The target, a coiled coil domain-containing protein from Rhodobacterales: MDKETYQKKLHAQLDQWKAEIDKLQAQSREASADMQIKYQDQIKELREKRAEMAAEYDKIEAASIEAWKDFKTGADEAWDNMSKAMKSAWGRFG

The starting minibinder: SSKKKLKKIKKKVEKALKKNAKLKMPIQIKILALGLQMDLAGLGSKLKLKKSDKERQRVLKKMEEAVANAEKKIEKQKAEEEAAAQ

This is the structural model for those sequences.
Amino acid sequence: MDKETYQKKLHAQLDQWKAEIDKLQAQSREASADMQIKYQDQIKELREKRAEMAAEYDKIEAASIEAWKDFKTGADEAWDNMSKAMKSAWGRFG
Amino acid sequence: SSKKKLKKIKKKVEKALKKNAKLKMPIQIKILALGLQMDLAGLGSKLKLKKSDKERQRVLKKMEEAVANAEKKIEKQKAEEEAAAQ
């Protein structure tokens, strides 16, 4: 996968997270007033995590081709570890 | 081989993610799952930046801890939701 295609994948990931956070924000409005306060704080933390990831992806976009190759290797390992995490978190529903 | 085993695990997680995306889940569990996904993506980016095996193992251990903590919170939340529904 070349650098441009990988960058598009990273941006799509940020967009997907934004969409998921926006859905959680909308769903939280159906909760009680006390729970809305709790969910608002948690949703704010999710938005902050997304912003931190966007800053990291900006660094990779500015990086040389050598730094990009090293980043891609790490991202592939993170994908494998994320797959294990999601299996563990979701396997009980299957 | 471990590479073949990891590919099988990846397929199982992708299938479970698609199945669970159709399930109705409490908002708190969705928040915890999304937060874990972002934490693991961030730790994965740090893995790329580490040059020594020792530093890479430290990041991998943090990933394992994040998964364990999130799983514990999700199971607790699921039990509370089931009790409230009774």

The site lay mainly on target helices. Binder helix 2 covered a hydrophobic surface formed by target W17, I21, L24, Y39 and L46, while helices 1 and 3 met the target's C-terminal stretch, including M86 and W90. All structures and effects on binding reported here came from computation rather than experiment. Each round changed the parent, meaning the best design up to that point.

## Round 1

The K19R, K48G, I74E variant was predicted to bind far more weakly than the parent. Glycine removed the helix 2 lysine that had rested on target F71 and G74, whereas binder K19 and I74 had made little contact. No reliable complex emerged, and no single change could be blamed.

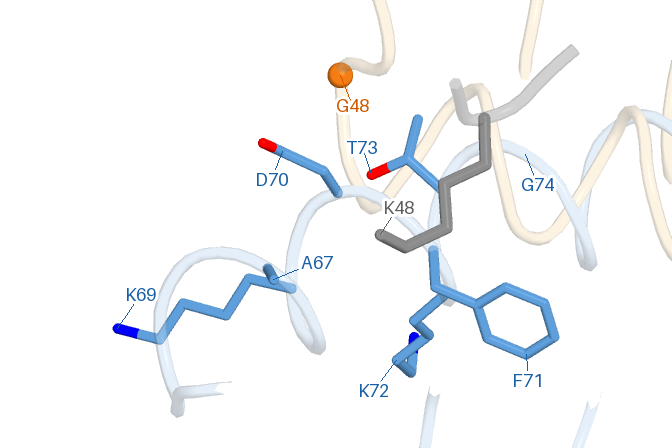
K48G overlaid on the parent's pose near target F71 and G74, with the old side chain gray, the new residue orange and target residues blue. Here and below, any dashes link polar atoms that lie close in one sampled model; the text goes by what most predictions agree on, which may be fewer bonds.

## Round 2

Predicted binding after L34R was far worse than the parent's, with no dependable pose. Binder L34, in helix 2, had lain against target E20 and L46. Despite the nearby glutamate, a long, charged arginine probably suited this largely hydrophobic patch poorly.

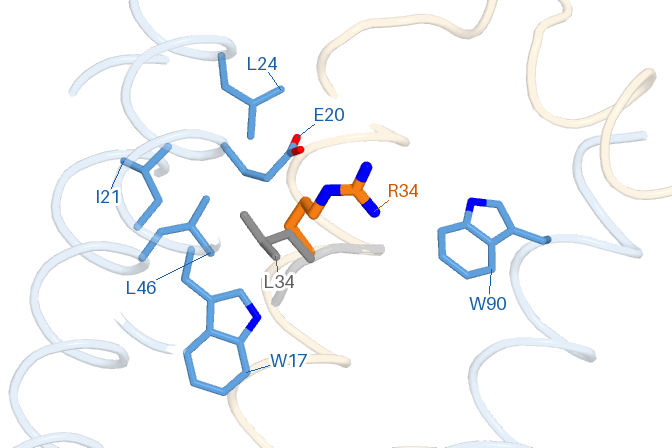
L34R among target W17, E20, L24 and L46.

## Round 3

Under K48F, computed affinity fell far below the parent's, and the binder's placement became uncertain. A rigid ring may have been unable to follow the flexible lysine's path along target F71 and G74.

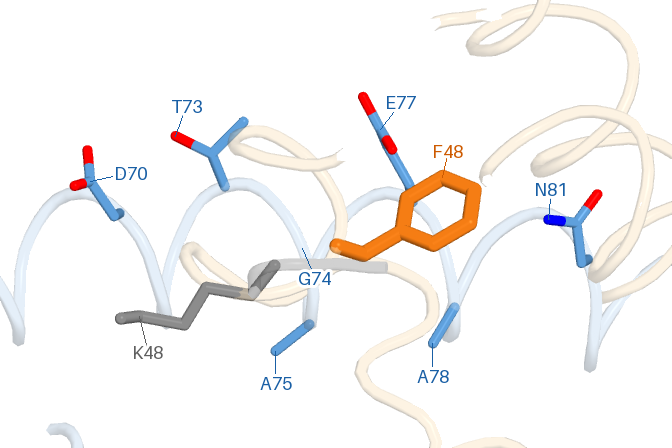
K48F overlaid on the parent's pose near target G74 and E77.

## Round 4

L6V on the binder sent predicted binding far below the parent's and left the pose unresolved. Binder L6, in helix 1, had only grazed target D80, so its contacts did not explain the loss.

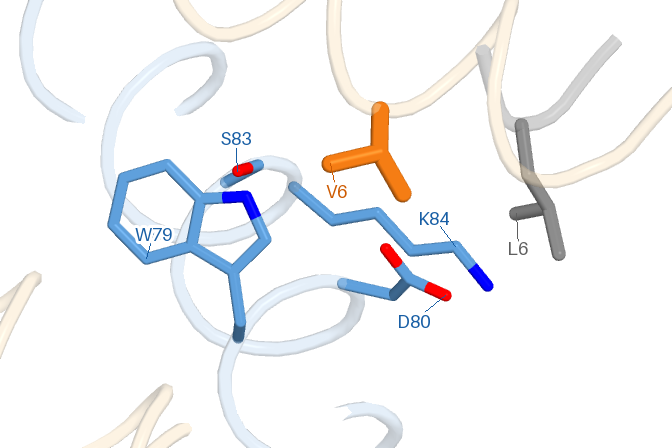
L6V overlaid on the parent's pose near target W79 and D80.

## Round 5

Relative to the parent, K30A, K48R and V67A together were predicted to strongly disfavor complex formation. The alanines shortened binder side chains that had touched target L24 and A85, while arginine kept the charge at position 48. Lost packing may have contributed, but no trustworthy pose was available to check.

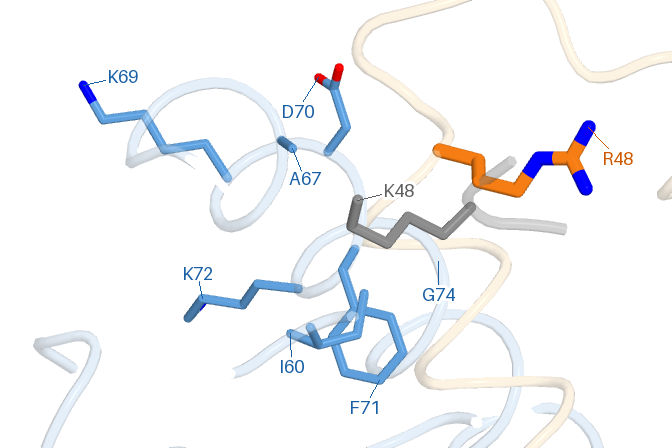
K48R overlaid on the parent's pose near target D70 and F71.

## Round 6

The K19M, A41Q, R56Y variant was expected to bind far more weakly than the parent and could not be placed reliably. Glutamine may have crowded target W17, where the small binder A41 had fitted, and tyrosine could not keep the helix 3 salt bridge to target E77. These effects were not separated.

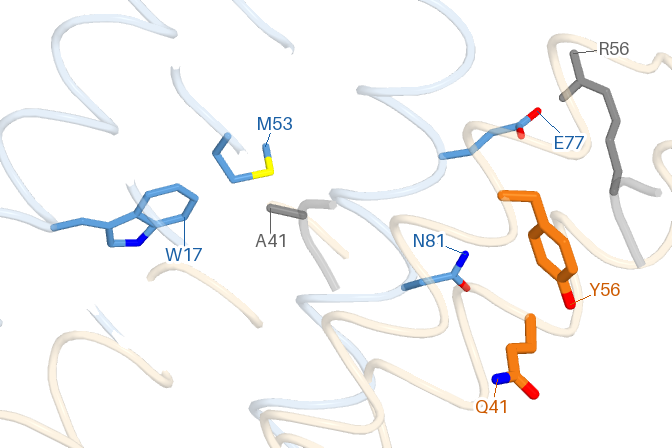
A41Q and R56Y overlaid on the parent's pose near target W17 and E77.

## Round 7

Modelled binding after V13L was far worse than the parent's, with no settled pose. Binder V13, in helix 1, had rested on target M86, where the longer leucine perhaps lacked room.

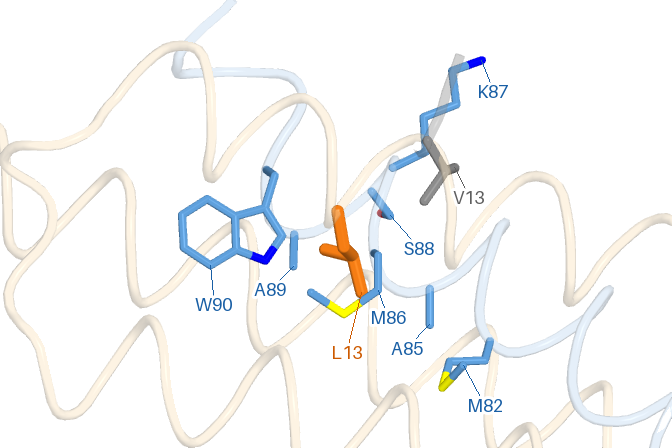
V13L overlaid on the parent's pose near target M86.

## Round 8

Under K10G, predicted affinity rose above the parent's. Binder K10, in helix 1, had leaned on target W79, whereas glycine only brushed target M82. The pose shifted and binder K48 now reached W79, suggesting that removing the side chain let the binder seat differently. K10G was carried forward.

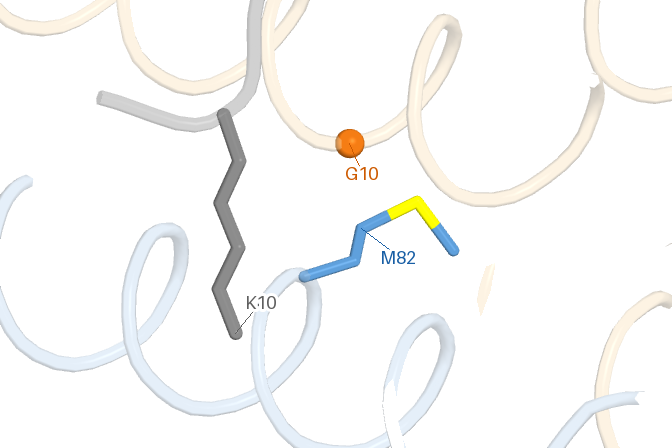
K10G near target M82, with the old binder overlaid on the new pose.

## Round 9

K48F on the new parent sent predicted binding sharply down, again without a credible pose. Binder K48 had lain against target F71 and W79. Even these aromatic neighbors did not make phenylalanine a substitute, perhaps because lysine's charge or flexibility mattered.

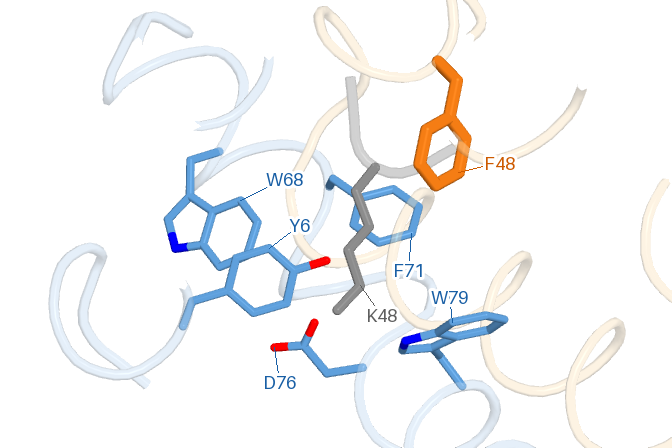
K48F overlaid on the parent's pose near target F71, D76 and W79.

## Round 10

Relative to the parent, M38Y, S45W and R56F were computed to strongly disfavor association, leaving the pose uncertain. In helix 2, binder M38 had nestled among target W17, I21, L46 and K49, and binder S45 had met target I60. Large rings may have overfilled either spot. Binder R56 had lacked a steady partner.

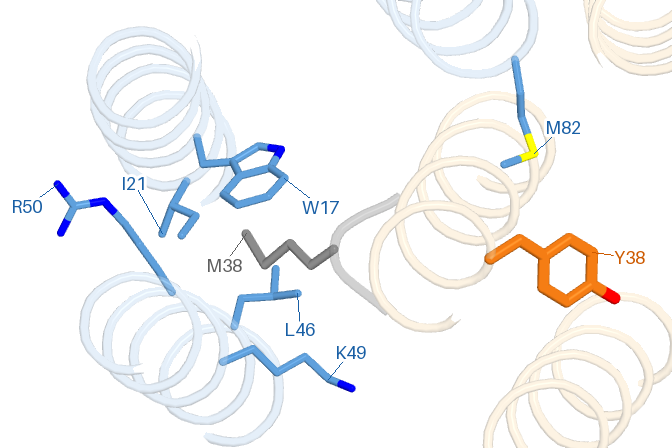
M38Y overlaid on the parent's pose near target W17, I21 and L46.

## Round 11

The I29K variant was predicted to bind far more strongly than the parent. Neither residue at this helix 2 position touched the target consistently, so local contacts did not explain the gain. A salt bridge appeared elsewhere, between binder E80 and target K38, hinting at an indirect effect. I29K was kept.

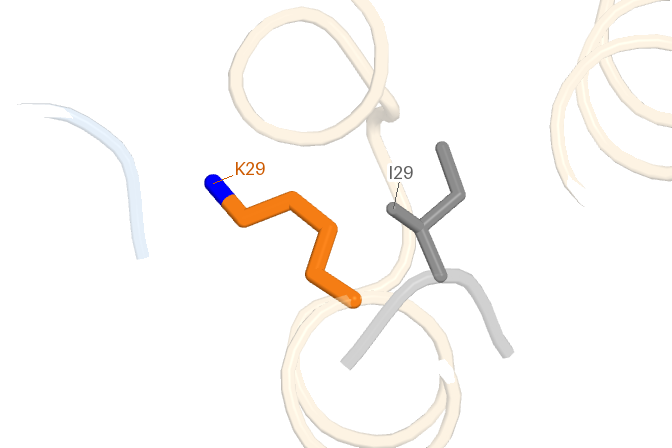
I29K, with no target residue close enough to draw.

## Round 12

Computed binding after L40M was on par with the parent's. In helix 2, methionine kept leucine's contact with target M86 and added M82. Packing elsewhere was both gained and lost, possibly cancelling out. The parent was retained.

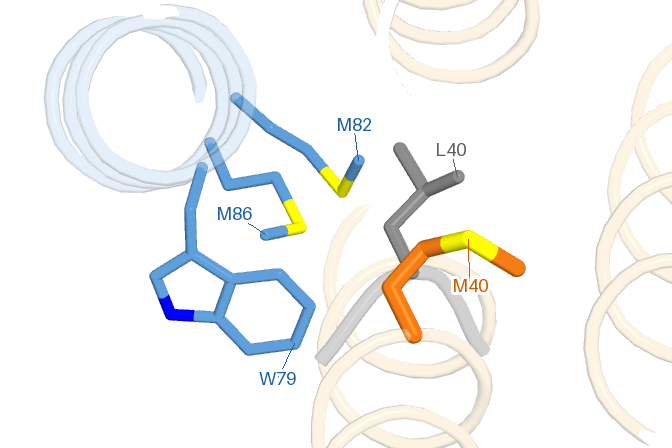
L40M near target W79, M82 and M86.

## Round 13

Under L40Y, G42I and R56H, predicted affinity moved above the parent's. Binder Y40 lay against target A78 and M82 in place of M86. Binder I42 covered target K49, E52 and M53, where glycine had scarcely reached M53. Binder H56 met target F71, whereas arginine had only skimmed A75. Fuller packing plausibly helped, though no change was tested alone. All three were carried forward.

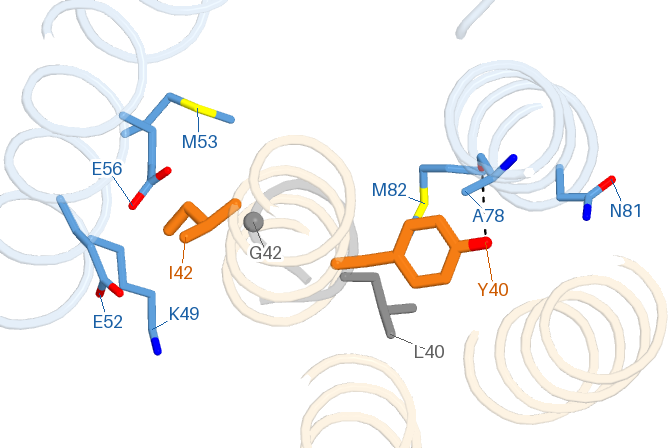
L40Y and G42I near target K49, E52, M53, A78 and M82.

## Round 14

M38Y, A41E and S45I on the binder put predicted binding far below the parent's. Binder Y38 kept most of methionine's neighbors, E41 brought a charge against target W17 and M53, and I45 lost serine's hydrogen bond to target Y6. The pose shifted, and binder K46 traded its salt bridge from target E56 to E52. Burying glutamate could have been costly, but its effect was not isolated.

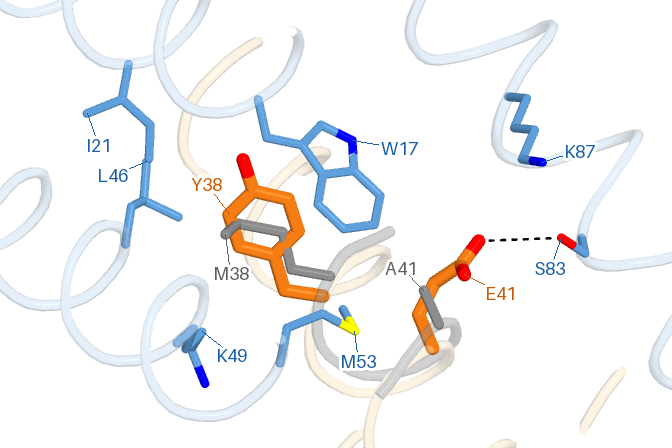
M38Y and A41E near target W17, L46 and M53.

## Round 15

Relative to the parent, K3R, A21V and L32H left predicted complex formation about the same. Binder R3 added a salt bridge to target E77, V21 packed more fully against target A89, R92 and F93, and position 32 remained marginal. Lost contacts with target Y39 and Y6 may have offset these gains. None of the changes was kept.

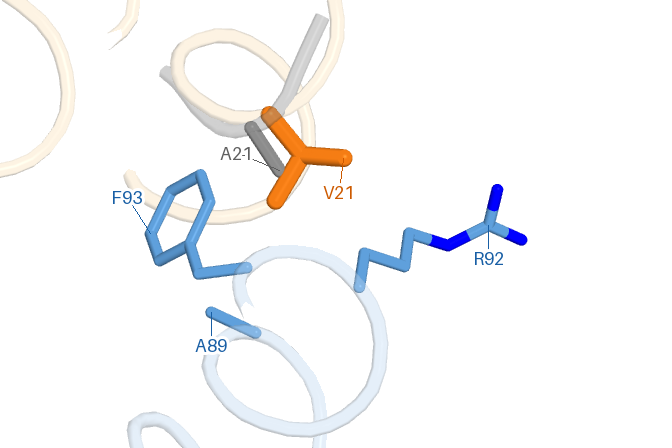
A21V near target A89, R92 and F93.

## Round 16

The E14N variant was expected to bind about as well as the parent. Both side chains rested on target A85 from helix 1, suggesting that the charge mattered little there. The parent was retained.

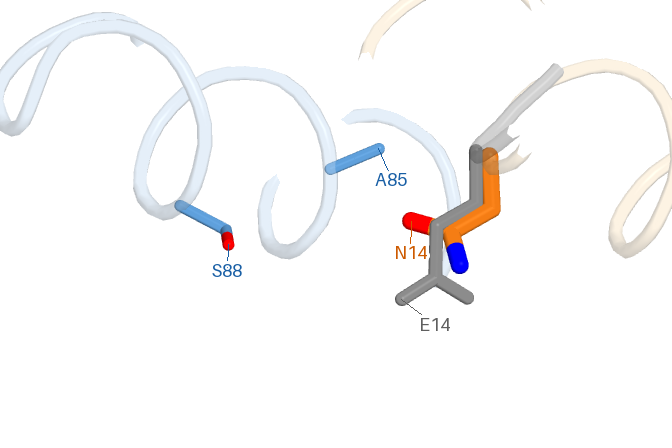
E14N near target A85 and S88.

## Round 17

Predicted binding after H56L was on par with the parent's. Leucine gave up histidine's contact with target F71, so that helix 3 contact appeared dispensable. The change was not kept.

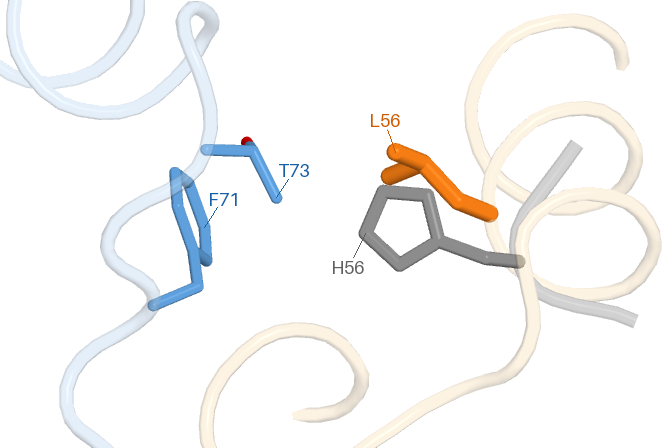
H56L near target F71 and T73.

## The resulting design

The best design carried K10G, I29K, L40Y, G42I and R56H and was predicted to bind far better than the start.

Its sequence: SSKKKLKKIGKKVEKALKKNAKLKMPIQKKILALGLQMDYAILGSKLKLKKSDKEHQRVLKKMEEAVANAEKKIEKQKAEEEAAAQ

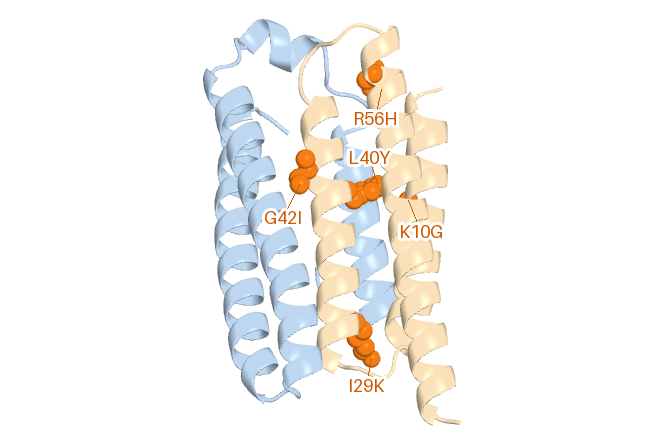
The final complex, with the target pale blue, the binder pale orange and side chains differing from the start as orange spheres.

The predictions favored an interface carried by binder helix 2. Aliphatic I27, I31, L34 and M38 and a small A41 covered the target surface around W17, L24, Y39 and L46. Polar binder residues bordered this core: Q28, Q37 and S45 formed hydrogen bonds, while D39 and K48 paired with target K49 and D76. On binder helix 1, V13 and L17 met target M82 and M86. Glycine at binder position 10 and lysine at 29 were each favored despite little direct contact, and Y40 and I42 were favored as part of a combined change. Binder positions 14 and 56 tolerated E14N and H56L.

The predictions argued against arginine at binder position 34, phenylalanine at 48 and, at least in the starting design, even the conservative L6V and V13L. Tyrosine at 38, larger polar residues at 41 and bulky residues at 45 also looked best avoided, although they were tried only in combinations.